Student: The target is the ribonuclease VapC from Hyphomicrobiales: MSRFVVDASIVLKWFFDEGDRAEARALLASGASLLAPTLVQAEVANALWKKKRAGAMTVEDAIHICAQLPPFFQRLFPVEPLLPVAIELSFRLDHAIYDCIYLSLARETDCPFLTADRRLARKAAGERDLPPILSLDHWRP

The starting design is a 75-residue minibinder: SEEEFRAKRARAVQLAFLQKEAEQEAAAASSGSSSSPNFVKFDSEEEYDEAVKSALEDNPEDFSPEEMEEILKQQ

Backbone model:
Amino acid sequence: MSRFVVDASIVLKWFFDEGDRAEARALLASGASLLAPTLVQAEVANALWKKKRAGAMTVEDAIHICAQLPPFFQRLFPVEPLLPVAIELSFRLDHAIYDCIYLSLARETDCPFLTADRRLARKAAGERDLPPILSLDHWRP
Amino acid sequence: SEEEFRAKRARAVQLAFLQKEAEQEAAAASSGSSSSPNFVKFDSEEEYDEAVKSALEDNPEDFSPEEMEEILKQQ
Repeated sequence: MSRFVVDASIVLKWFFDEGDRAEARALLASGASLLAPTLVQAEVANALWKKKRAGAMTVEDAIHICAQLPPFFQRLFPVEPLLPVAIELSFRLDHAIYDCIYLSLARETDCPFLTADRRLARKAAGERDLPPILSLDHWRP
Repeated sequence: SEEEFRAKRARAVQLAFLQKEAEQEAAAASSGSSSSPNFVKFDSEEEYDEAVKSALEDNPEDFSPEEMEEILKQQ
């Protein structure tokens, strides 16, 4: 059974029709096991706050969506143990720490990292100590 | 193993979510798309629990009886 680390960009596509929903749905239908750092919960909550600012989200619905997240995952990993590797990657790649926490988890679990962020994928493409970084249109075996 | 069980529990939740999405799409198609919400939503904990139970029952090839019993106990 395939295992993937996923970030908030993937999670949001499960709840909202923001493009690539068919591919995000196919990921859920595939039976793949999903992993993420607990950071994903905060990032989803922040995206919901942005939707609230746009008039598209109530506080009650945002709380409800966030409460549903943990059961989607085989496991959510605490951030603190991921930080040493994440910091090393952040400095090496000259990239913000938040994305590097996902890379740290991907490396620690030896699982591909699935993200909608093509810029991150390109920036990390030459790194020999990282598992594949995949997009929704290229995740399938 | 504990990892395998967590994967199976997550699978049941994922299947329940997909079923809810399909139901919302069907309802929107019937009503001419005036329905809300704009996202997948369970209206209650009871509805969510029933959806998980239905997902287990509808996919017996994915879950052993022991796994189904344990997943339902943890709800």

How does it sit?

Tutor: Its first helix lies across the target, setting F17 against target W14, F15, L28 and F72, while binder E21 and E25 form salt bridges with target arginines. From a binder loop, F39 reaches target F15, F16, D61 and I65. All structures and binding effects here are predictions, not measurements, and may be mistaken.

Student: With that as the reference, what does A10→R + R11→Q + F39→L do?

Tutor: It comes out far behind in the prediction, with no reliable placement. In the reference, A10 touches target F73, R11 hydrogen-bonds to the backbone of target L28 and A29, and F39 covers a largely hydrophobic patch. No single mutation can be blamed.

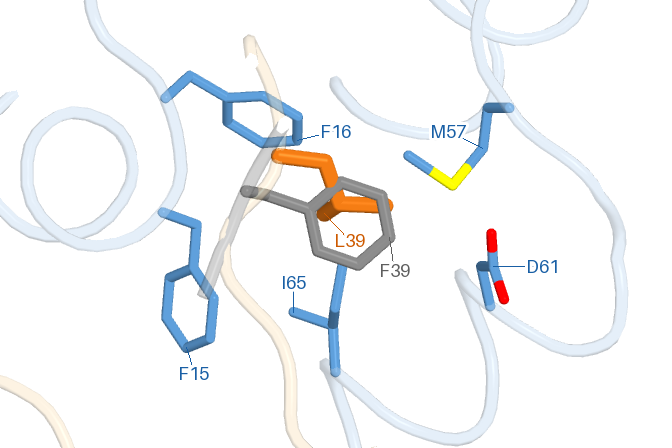
F39→L near target F15, F16 and I65, with the old side chain gray, the new orange and target residues blue. The close-ups each come from a single predicted structure, whose polar contacts are dashed; the text follows the consensus of the predictions, so the two can differ.

Student: And Q14→Y + F17→T + E25→Y?

Tutor: This also falls far behind, and its position is uncertain. The mutations replace Q14, which bonds to target F72's backbone, the ring of F17, and the charge pairing with target R25. Any of these losses could matter.

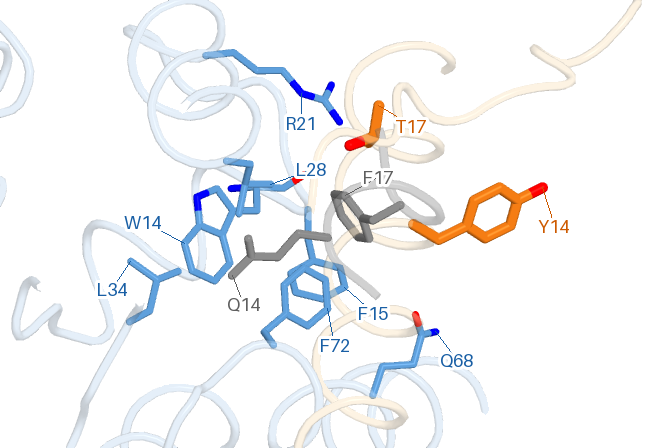
Q14→Y + F17→T, laid onto the reference's pose, near target W14, F15, L28 and F72.

Student: What about A10→S + K41→A?

Tutor: It comes out ahead in the prediction and becomes the reference. S10 still touches target F73. Loop residue 41 gives up its salt bridge to target D61, while neighbouring F42 gains packing and a backbone hydrogen bond with target Q68. Perhaps alanine lets the loop settle, though serine may contribute.

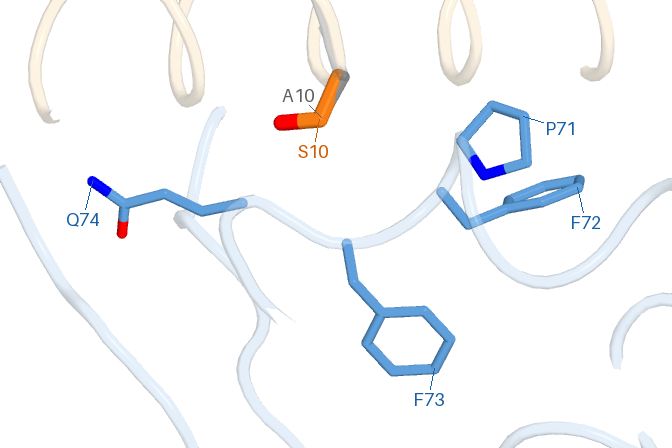
A10→S beside target P71, F72, F73 and Q74.

Student: How does Q14→D + E21→Y fare?

Tutor: Far behind, without a dependable pose. Aspartate cannot donate glutamine's hydrogen bond to target F72's backbone, and would put charge near target L28. Tyrosine brings bulk where E21 pairs with target R21 and R25. Either might be responsible.

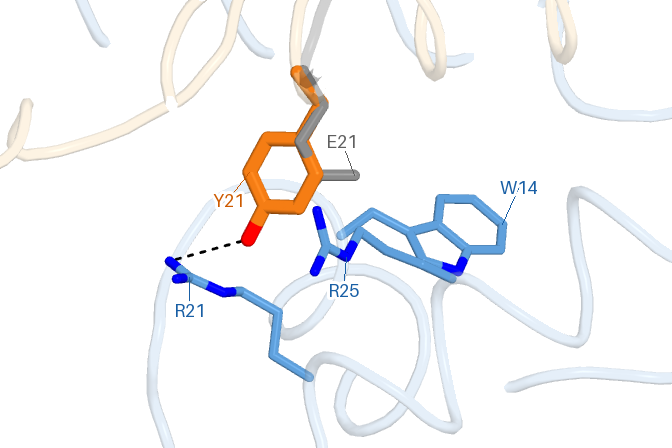
E21→Y near target W14, R21 and R25.

Student: And L18→W + E21→D + F39→W?

Tutor: The prediction puts it far behind. D21 keeps both salt bridges, but residue 18 loses target R25 and L28, retaining only A29, and residue 39 loses target M57. The tryptophans may be too bulky to fit closely.

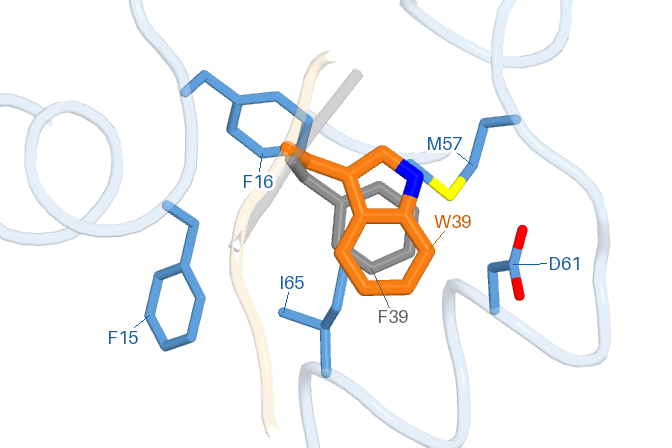
F39→W near target F16, M57, D61 and I65.

Student: What happens with R6→Y + F17→L?

Tutor: It lands far behind and cannot be placed with confidence. In the reference, R6 rests against target Q74 and F17 meets the target's aromatic cluster. Leucine may be a poor substitute for a flat ring there, though its effect is not isolated.

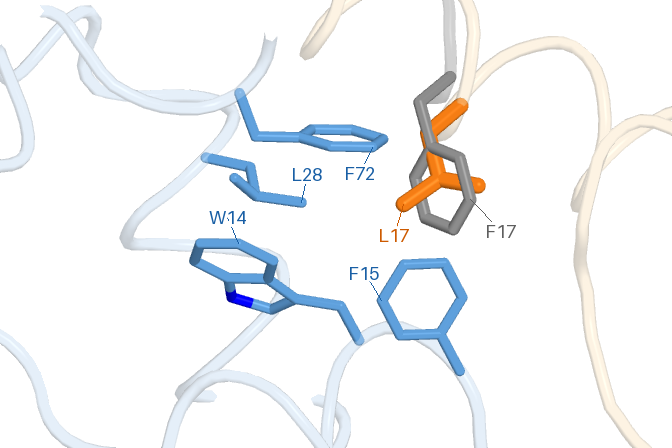
F17→L beside target W14, F15, L28 and F72.

Student: What about R6→Q + R11→Q + E21→A?

Tutor: This variant comes out ahead and is the new reference. Q6 still touches target Q74, without a positive charge near target R75. Q11 keeps target G31 but loses the backbone hydrogen bonds, and A21 gives up its salt bridges. Meanwhile, binder R9 gains bonds to the backbone of target P71 and F73, and E25 picks up target R21. Reduced repulsion and these new contacts may outweigh the losses.

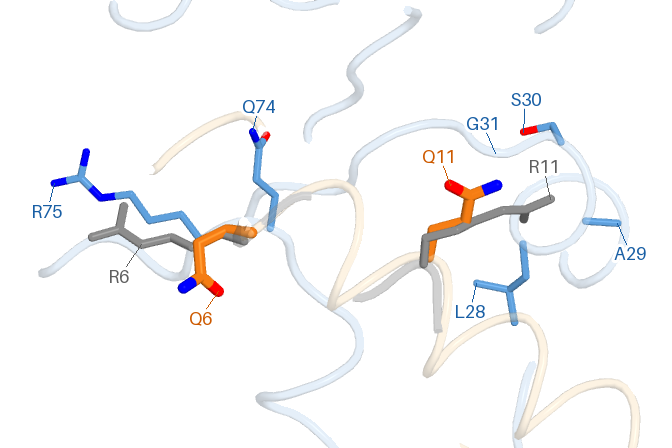
R6→Q + R11→Q near target L28, A29, G31, Q74 and R75.

Student: And Q6→Y + F17→A + A41→L?

Tutor: It trails far behind. Y6 keeps target Q74 and L41 reaches target F15 and F72, but A17 retains only F72 of the target's cluster. Binder R9 loses its bonds, and F39 trades target F16 for F15. Removing the ring at 17 is a plausible cause.

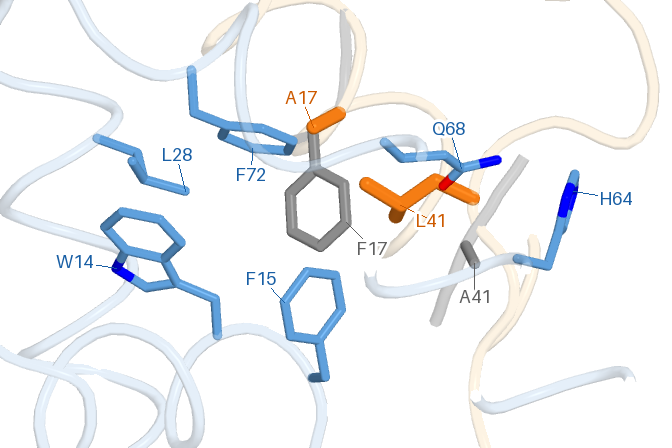
F17→A + A41→L near target W14, F15, L28 and F72.

Student: What does Q19→I + S34→G do?

Tutor: It comes out far behind in the prediction. Neither position, in the first helix and a loop respectively, holds a lasting target contact before or after, so the contacts do not explain this.

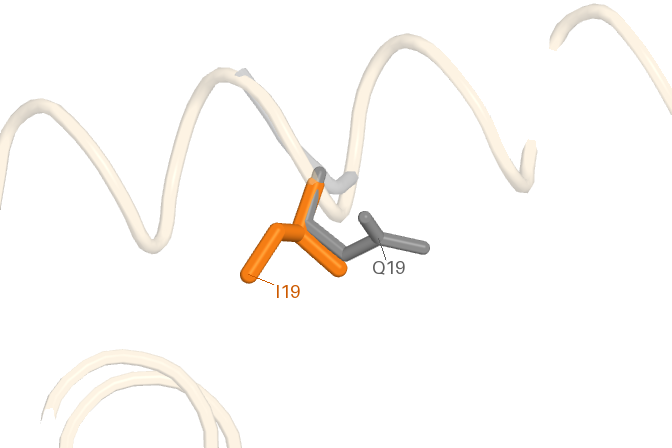
Q19→I, with no target residue close enough to draw.

Student: And D49→A + K73→A?

Tutor: About level, so the reference stays. These positions in the second and third helices make no steady contact with the target, whether charged or alanine.

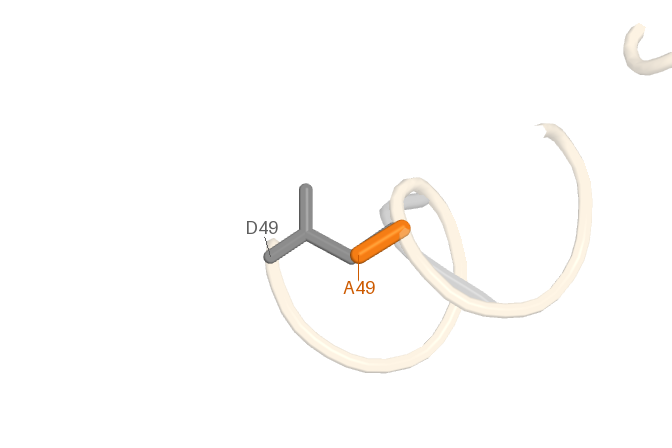
D49→A, with no target residue within drawing range.

Student: How about Q6→M + V40→D + A41→R?

Tutor: That one ends up far behind. M6 keeps target Q74, and D40 and R41 form salt bridges with target R25 and D61 respectively. However, V40's backbone bond to target F15 disappears, as do R9's bonds and Q11's contact with target G31. The new charge pairs may pull the binder out of position.

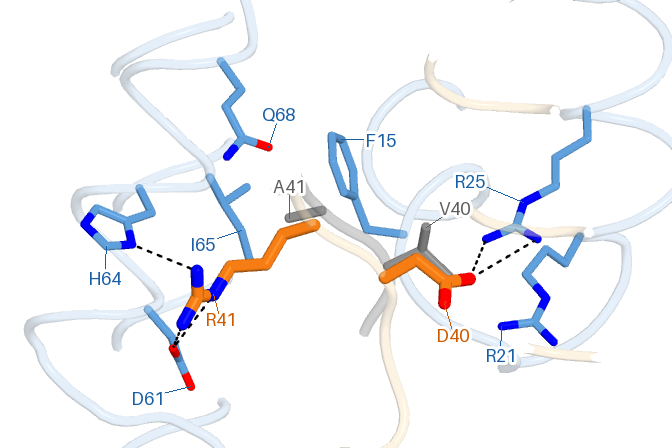
V40→D + A41→R near target F15, R25, D61 and H64.

Student: And D58→E + Q74→S, in the binder's second and third helices?

Tutor: The prediction is roughly unchanged, and the reference is kept. Neither the old nor the new side chains engage the target consistently.

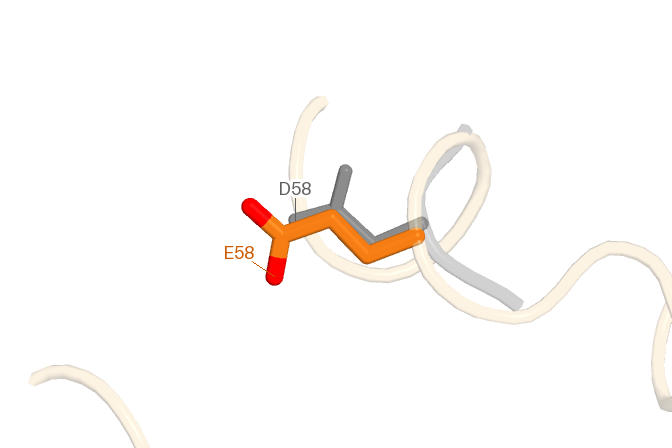
D58→E, with no target residue near enough to show.

Student: What about A41→Y + F42→W?

Tutor: It comes out behind. Y41 adds a hydrogen bond to target D61, but W42 keeps only the backbone bond to target Q68, losing H64, and V40 loses its bond to target F15. Larger rings seem to disturb the loop's backbone contacts.

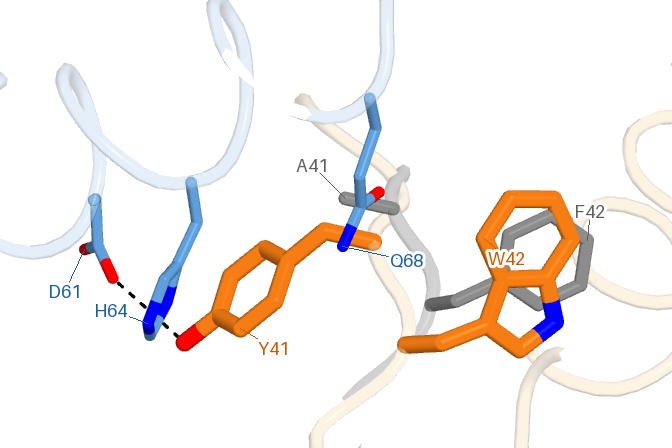
A41→Y + F42→W beside target D61, H64 and Q68.

Student: And F17→W + F39→K + V40→R?

Tutor: Far behind in the prediction, with no trustworthy arrangement. Tryptophan may crowd the cluster F17 fits, while lysine brings charge to F39's site beside target F16, M57 and I65. Arginine could also unsettle residue 40's backbone bond.

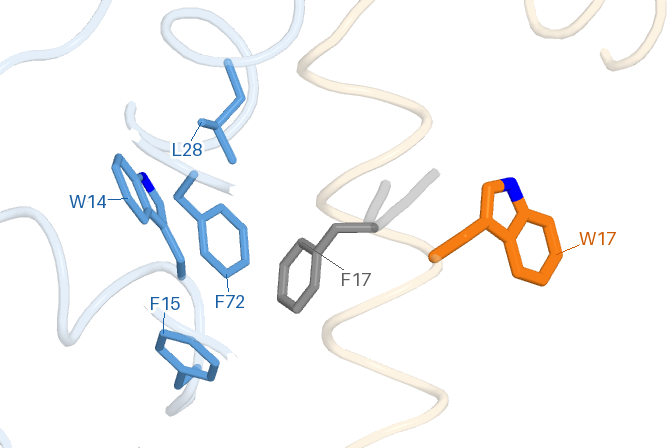
F17→W near target W14, F15, L28 and F72.

Student: How does E3→K + S10→V + L18→E do?

Tutor: It drops far behind, and no clear pose emerges. In the reference, E3's backbone bonds to target Q74, S10 touches target F73, and L18 lies against target R25, L28 and A29. Charging that largely nonpolar contact could be costly, as could the other mutations.

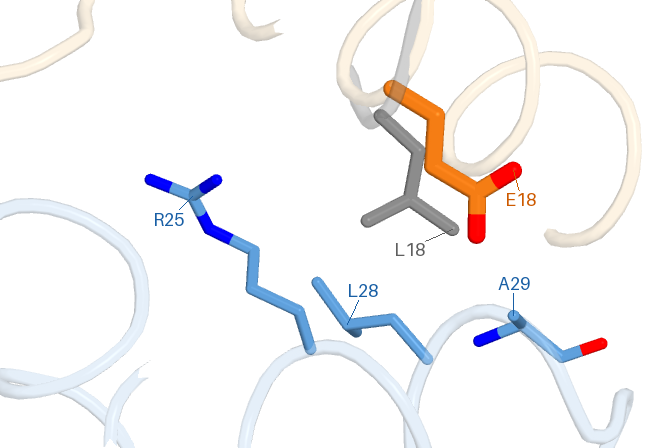
L18→E beside target R25, L28 and A29.

Student: What of E25→Q + F39→L + A41→H?

Tutor: The prediction places it behind. Q25 loses the salt bridges to target R21 and R25, and L39 no longer reaches target M57. H41 bonds to target D61, but the loop's backbone bonds to target F15 and H64 vanish, as in the Y41 variant.

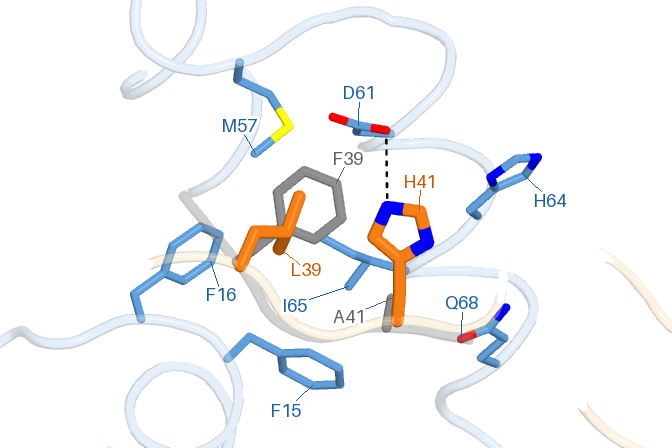
F39→L + A41→H near target F16, M57, D61 and H64.

Student: And R9→Y + Y48→M?

Tutor: It comes out about even, leaving the reference in place. Y9 only grazes target P71 and loses arginine's hydrogen bonds, while M48, in the second helix, keeps tyrosine's contact with that proline. R9's bonds therefore look dispensable.

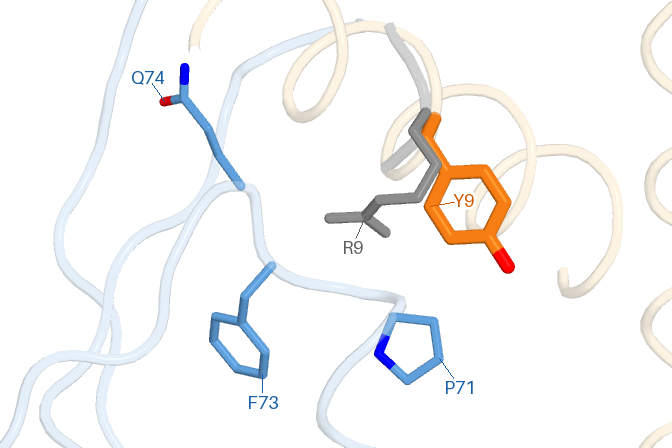
R9→Y near target P71, F73 and Q74.

Student: What about F42→Y + Y48→R?

Tutor: This comes out behind. Y42 merely brushes target H64 and Q68, without the backbone bonds, and R48 loses target P71. Either loss may account for it.

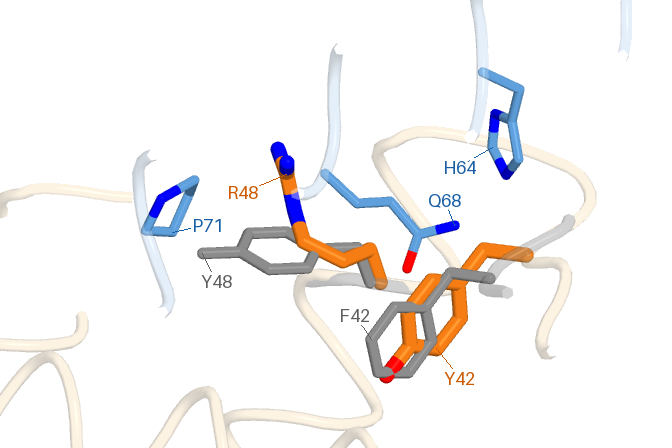
F42→Y + Y48→R near target H64, Q68 and P71.

Student: Which design is best overall?

Tutor: The one carrying R6→Q + A10→S + R11→Q + E21→A + K41→A. It comes out far ahead of the start in the prediction, with a confidently modelled interface.

Its sequence is: SEEEFQAKRSQAVQLAFLQKAAEQEAAAASSGSSSSPNFVAFDSEEEYDEAVKSALEDNPEDFSPEEMEEILKQQ

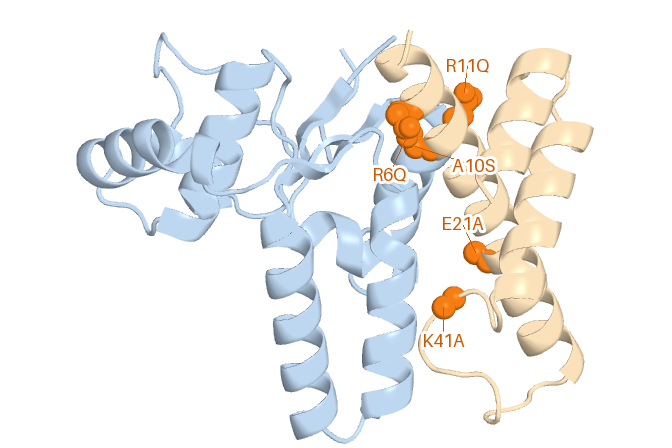
The final complex, with the target pale blue, the binder pale orange and side chains differing from the start as orange spheres.

Student: So what does this target want from a binder?

Tutor: The predictions favor two hydrophobic anchors: F17 against target W14, F15, L28 and F72, and F39 against target F16, M57 and I65. Around them, they favor a hydrogen-bond donor like Q14 for target F72's backbone, a medium-sized nonpolar L18, and an acidic E25 facing target R21 and R25. Neutral glutamines suit binder positions 6 and 11, and position 21 needs no charge.

In the binder's loop, they favor a small residue at 41, with V40 and F42 making backbone bonds. Tyrosine or methionine at 48 can cover target P71.

Since the mutations come in groups, these preferences are inferences. They argue against resizing or charging the anchors, and against larger residues at 41 that gain side-chain contacts while the rest of the interface loses its own.